Designing a minibinder against a cupin from Alphaproteobacteria

The chemical problem at this site was its mixed character: histidines and arginines lay among isoleucines, prolines and glycines, spread over strands and loops. A helical binder on such a surface has to cover nonpolar patches without stranding polar groups away from water. The target was a cupin from Alphaproteobacteria, and the binder was a 64-residue design with three helices. Nothing was measured at the bench, so all structures and binding effects here are predictions.

Target sequence: MIRLLTGLPLLAFLSACATPAPAPQPAPAPAMVIISEEDVKVDEPPPHGRIGMSTAWRISDAVPVRAFEFRKRALHPGSAIGIHPIIHDEIYYVLSGEGVVHSGGEEQTLTAGMAAYLYTGAQVGIRQTGPEPLVLIIAYPPGG

Starting binder: GEEEEEEEEEEEEALEEFLAYMKFLIEEVKKDPDNTDLRSQLEEAYALYSSGSSAAELIRYIRP

Predicted structure:
Amino acid sequence: MIRLLTGLPLLAFLSACATPAPAPQPAPAPAMVIISEEDVKVDEPPPHGRIGMSTAWRISDAVPVRAFEFRKRALHPGSAIGIHPIIHDEIYYVLSGEGVVHSGGEEQTLTAGMAAYLYTGAQVGIRQTGPEPLVLIIAYPPGG
Amino acid sequence: GEEEEEEEEEEEEALEEFLAYMKFLIEEVKKDPDNTDLRSQLEEAYALYSSGSSAAELIRYIRP
């Protein structure tokens, strides 16, 4: 009769106290997120100085939890992203048009099919040249 | 919750990045005071900051 009071309640108490609650689990990711750039198109001045006009497609913004940014921007004739320090590595890939990328005191002409890989801590900018818009794909890690 | 904490962290990062950009512009203007483009860029950034722009507006200004 007395064995029931001394055995099971103590083991249950110790078992309950020894196990911290696990961290909340994130919701399962969907199988995929499909984005049409037409749904995210905006006309706005370019970042870092509002030099001229551009069209932006912030494609990856449609993905709520993501491992990288993937964006498109058309720099209209006469426009630029002004010189600024970057806090993450970035890629500028040219879909069409022509421009000049600046990094760390050096400049290079970019045309369709070329990319610039840009390193954290560099002072970076890009300006449109030629008669057509400079159309870029821009990629970088999120949070910067 | 966790979503609010992540959102606050993102807003803090955006503000820090924006302030670093303004500091950079201030230094560039000091180096080249006759550069009207740099001065205009600094004036633009200051107007956005001082007008009480949201973190989302600042993010659009500083992230290509």

Each mutant carried one swap in the binder and was compared with the baseline, meaning the best design up to that point. Residues belong to the binder unless I mark them as the target's.

1. Y61L replaced a helix 3 tyrosine that lay against target H48, G49 and R50 and hydrogen bonded to the backbone of the first two. With Y61L, the binder was predicted to bind less tightly, and no reliable bound structure emerged. Leucine probably could not reproduce the ring's broad contact with this loop.

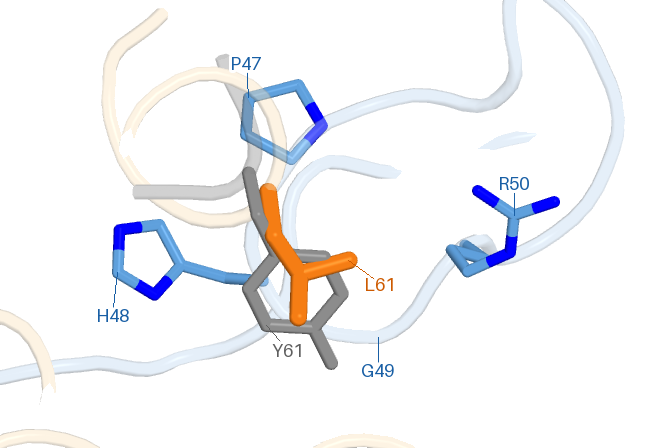
Y61L beside target P47, H48, G49 and R50, with the old side chain gray, the new one orange and target residues blue. Here and below, any dashes link polar atoms that lie close in one sampled model; a bond that most other predictions lack is treated as absent in the text.

2. I62V shortened the next residue, which touched target H48 and hydrogen bonded to it through the main chain. The way I read the prediction, this was a non-event for binding. Valine kept both interactions, although Y61 lost its packing against target H48 and its bond to target G49. A smaller branched hydrophobe seemed adequate, but the baseline kept isoleucine.

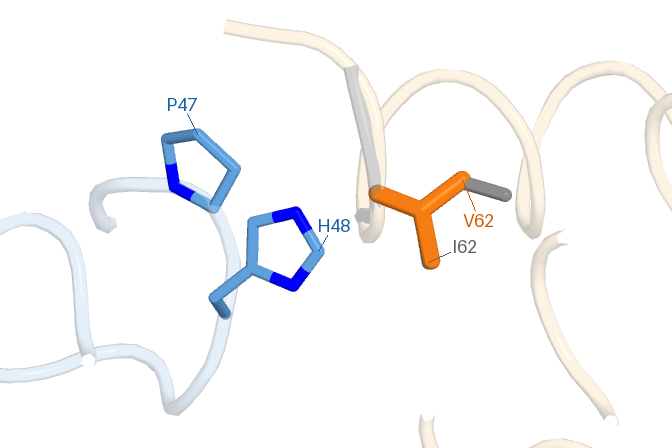
I62V beside target P47 and H48.

3. L48R changed a helix 2 leucine that only grazed target R50. If tested, this mutant would be expected to come out far behind the baseline. It could not be placed on the target with confidence, so repulsion between the two arginines is only my inference.

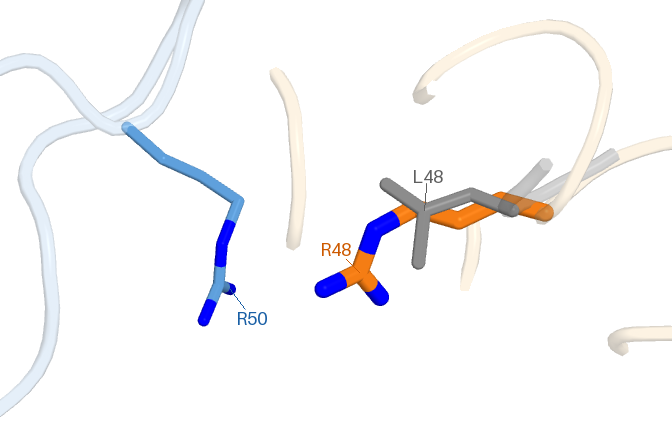
L48R beside target R50.

4. Y21R replaced a helix 1 tyrosine resting on target H48 and H84. For this mutant, predicted affinity fell sharply, and the binding geometry became uncertain. An aromatic ring probably suited the two histidines better than a flexible, charged chain that is costly to bury.

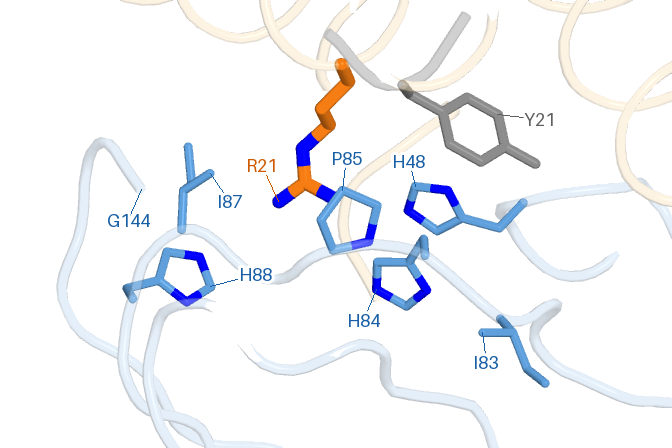
Y21R among target H48, I83, H84, P85 and I87.

5. R63L altered the C-terminal loop, where the arginine's backbone hydrogen bonded to target R71. With R63L, the modelled binder held on less tightly and had no dependable placement. A backbone bond does not explain why the side chain mattered.

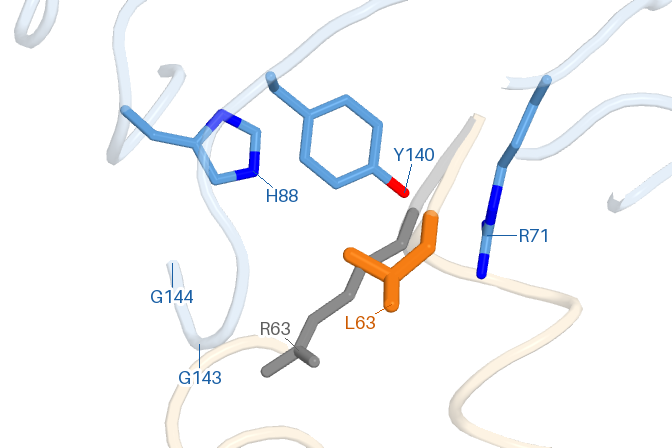
R63L near target R71, H88 and Y140.

6. Q41F put a ring on helix 2, where glutamine had touched target G49. As I see it, predicted binding hardly changed, and the swap was not kept. Phenylalanine lay against target H48, while Y21 and F24 gained contact with target I87 and Y21 bonded to the backbone of target P85. Helix 1 also lost contacts, including those to target H84 and I83, so gains and losses may have cancelled.

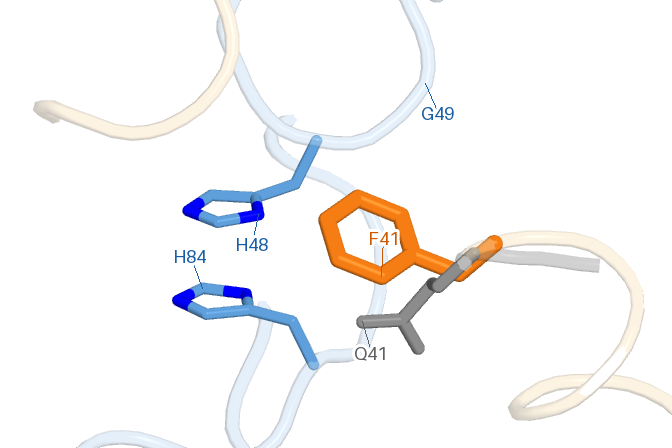
Q41F near target H48, G49 and H84, with the old binder laid onto the new pose.

7. E2Q removed a charge at the start of helix 1, from a residue with no lasting target contact. In a test, it would be expected to finish level with the baseline. Glutamine made no lasting contact either, as befits a position outside the interface.

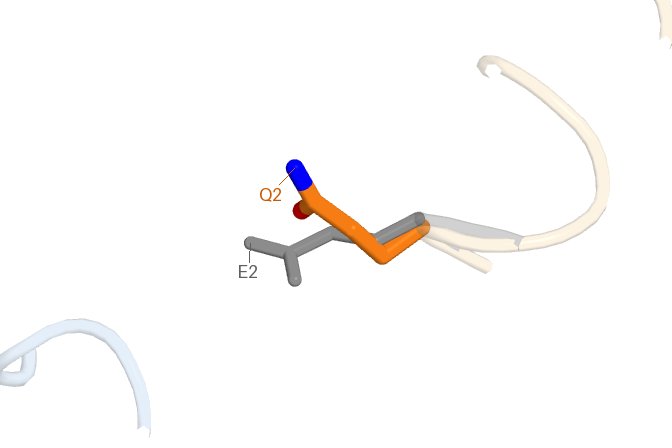
E2Q, with the old binder laid onto the new pose and no target residue close enough to draw.

8. Q41E exchanged the amide that touched target G49 for a carboxylate of similar size. Predicted affinity rose greatly, and this mutant became the baseline. E41 hydrogen bonded to target H48 and packed against both it and target H84. Y21 also gained a hydrogen bond to target H48, F24 reached target I87, and L25 met target P85. In exchange, E17, Y21 and F24 let go of target I87, H84 and I83, respectively. A carboxylate is a strong acceptor for a histidine NH, and that pairing probably helped seat both helices.

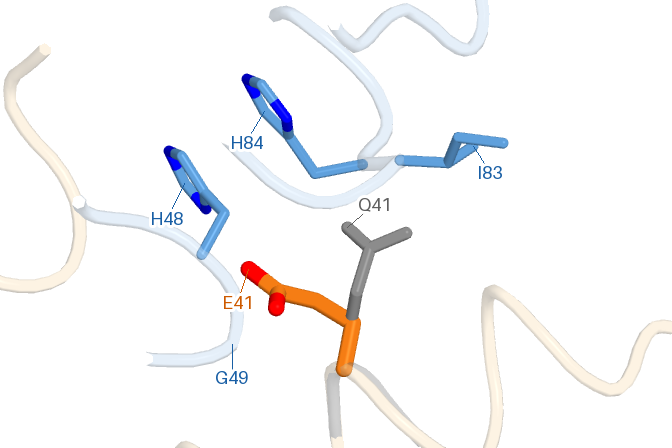
Q41E near target H48, G49, I83 and H84, with the old binder superimposed on the new pose.

9. R63N replaced an arginine that now lay against target R71 and bonded to it through the backbone, close to the positive charges of target R66 and R71. With R63N, computed binding weakened. Asparagine kept the backbone bond and removed the like-charge pairing, but lost the packing. Since leucine had also fared worse, arginine's long reach may have been worth its electrostatic cost.

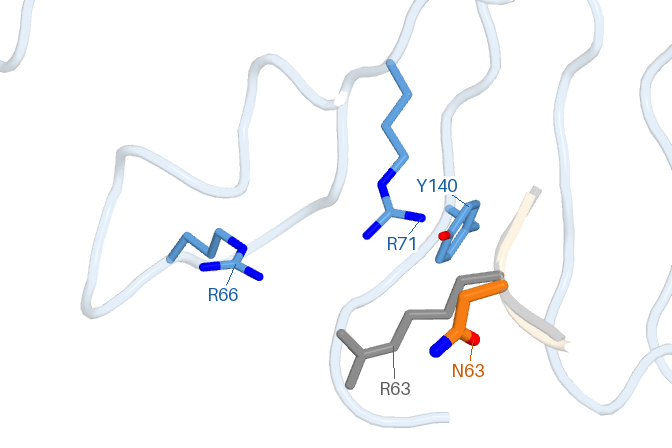
R63N near target R66, R71 and Y140.

10. E27K reversed the charge of a helix 1 residue that made no consistent contact with the target. I would call the prediction a draw. Lysine found no steady partner either, which suggests that charge mattered little here.

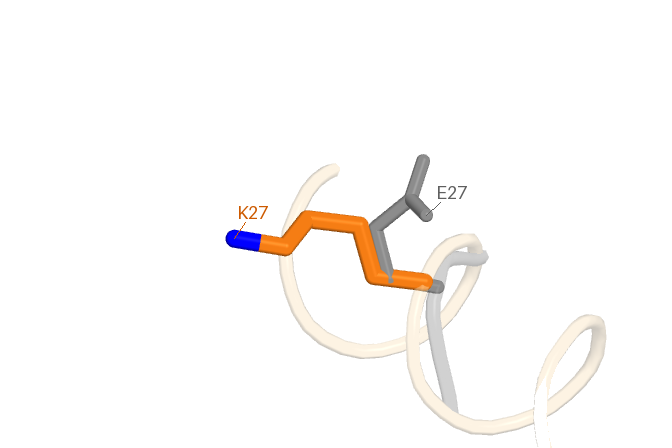
E27K, with no target residue near enough to show.

11. L48R was tried again on the baseline containing E41, where the leucine sat against target R50. If tested, it would be expected to trail that baseline. This time the new arginine could be seen lying against target R50, with their positive charges close together. That supports repulsion as the reason for both losses.

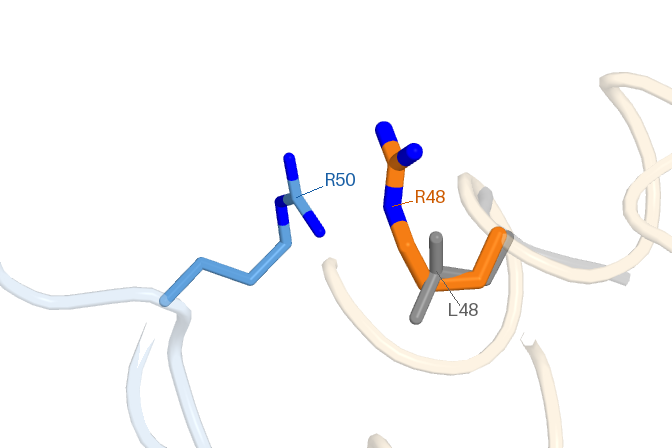
L48R beside target R50 in the binder carrying E41.

12. E44Q neutralized a helix 2 glutamate that had formed a salt bridge with target R50 in the starting design, but in this baseline only contacted target G49. Predicted affinity stayed level. Glutamine made the same contact, so the charge appeared dispensable in this setting.

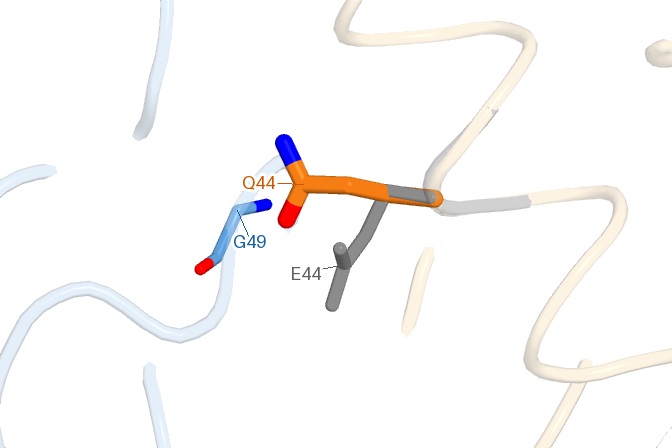
E44Q beside target G49, with the old binder laid onto the new pose.

13. E41N put a shorter, neutral side chain in place of the glutamate that engaged target H48 and H84. With E41N, the binder was predicted to bind far less tightly. Asparagine lost both histidines and merely brushed target G49, while the helix 1 contact changes seen with Q41E were reversed. Glutamine had the length without the charge and phenylalanine offered only bulk, so this position probably needed both reach and a carboxylate.

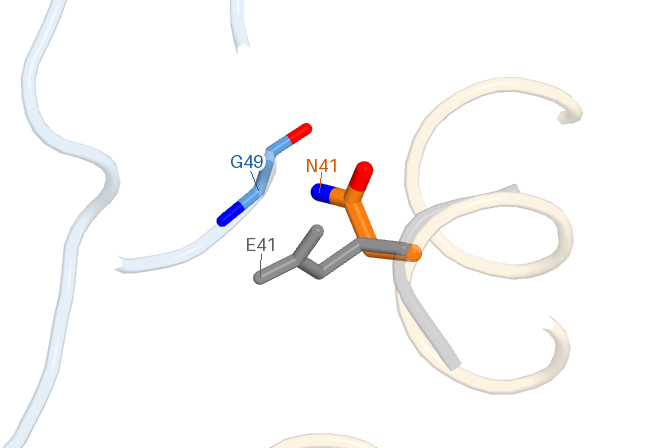
E41N beside target G49, with the old binder superimposed on the new pose.

14. E44V placed a small hydrophobe where glutamate rested on target G49. To my eye, the computed result was neither a gain nor a loss. Valine scarcely reached that glycine, which, together with E44Q, suggested that little depended on this side chain.

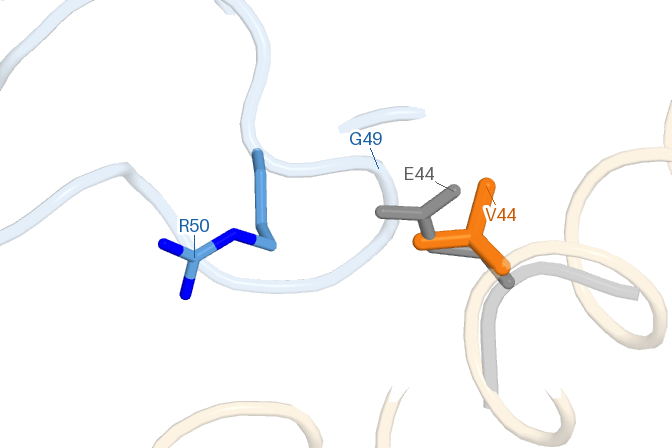
E44V near target G49 and R50.

15. E28F introduced a ring at a helix 1 position with no stable target contact. In a test, it would be expected to come out ahead, and it became the new baseline. F28 settled against target P85 and G121, and F24, a helical turn away, gained contact with target I86. The ring likely extended the nonpolar face formed by F24 and L25 over more of the target's proline.

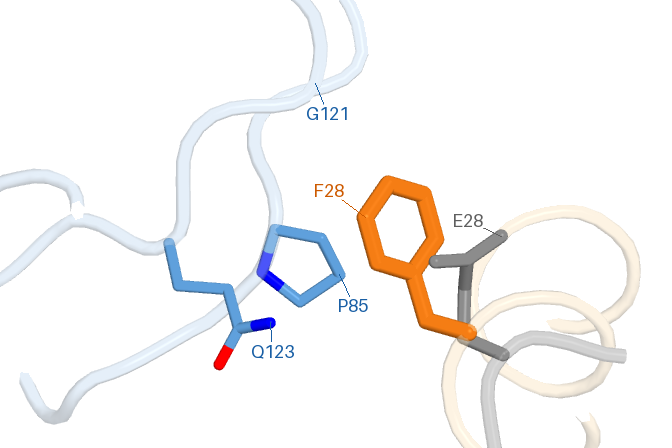
E28F near target P85, G121 and Q123.

16. I62N put a polar residue in place of the isoleucine that packed against target H48 and bonded to it through the backbone. For this mutant, predicted affinity fell. The backbone bond survived but the packing did not, and E17 and R63 lost their packing against target G143 and R71, respectively. Given that valine had been tolerated, nonpolar character seemed to matter more than exact size.

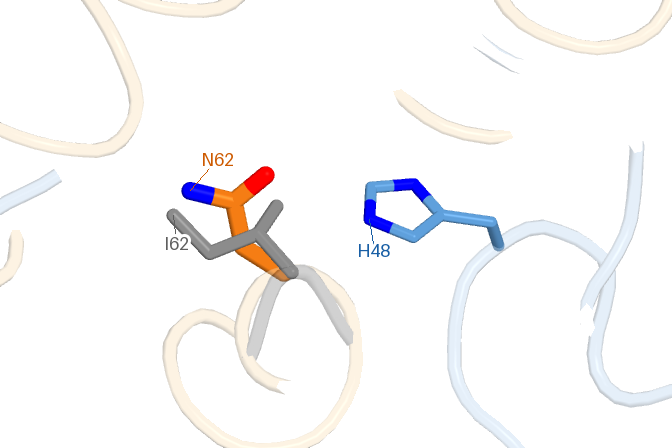
I62N beside target H48.

The best design carried Q41E and E28F. It was predicted to bind far better than the starting binder, and its interface was modelled with confidence.

Final binder: GEEEEEEEEEEEEALEEFLAYMKFLIEFVKKDPDNTDLRSELEEAYALYSSGSSAAELIRYIRP

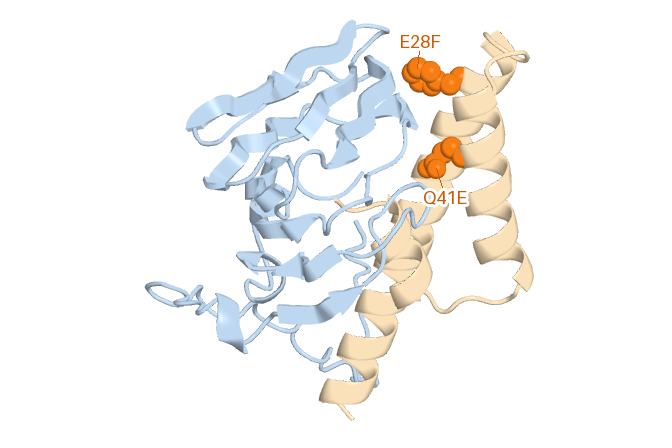
The final complex, with the target pale blue, the binder pale orange and the Q41E and E28F side chains as orange spheres.

Above all, the predictions favored a binder that surrounded target H48. Glutamate at position 41 hydrogen bonded to it and also reached target H84, while Y21, Y61 and I62 packed around it. I would keep that glutamate, the aromatic rings at 21 and 61, and a branched hydrophobe at 62. They also favored a nonpolar helix 1 face, with F24, L25 and F28 covering target P85 and its neighbors, although only position 28 was probed directly. At the tail, arginine was preferred at 63, and backbone groups of R63 and P64 between them bonded to target R71, R73 and Y140.

Positions 2, 27 and 44 tolerated the swaps tried, even though the salt bridge from binder E44 to target R50 reappeared in the final model. The predictions argued against arginine at 21 or 48, leucine at 61 or 63, and asparagine at 41, 62 or 63.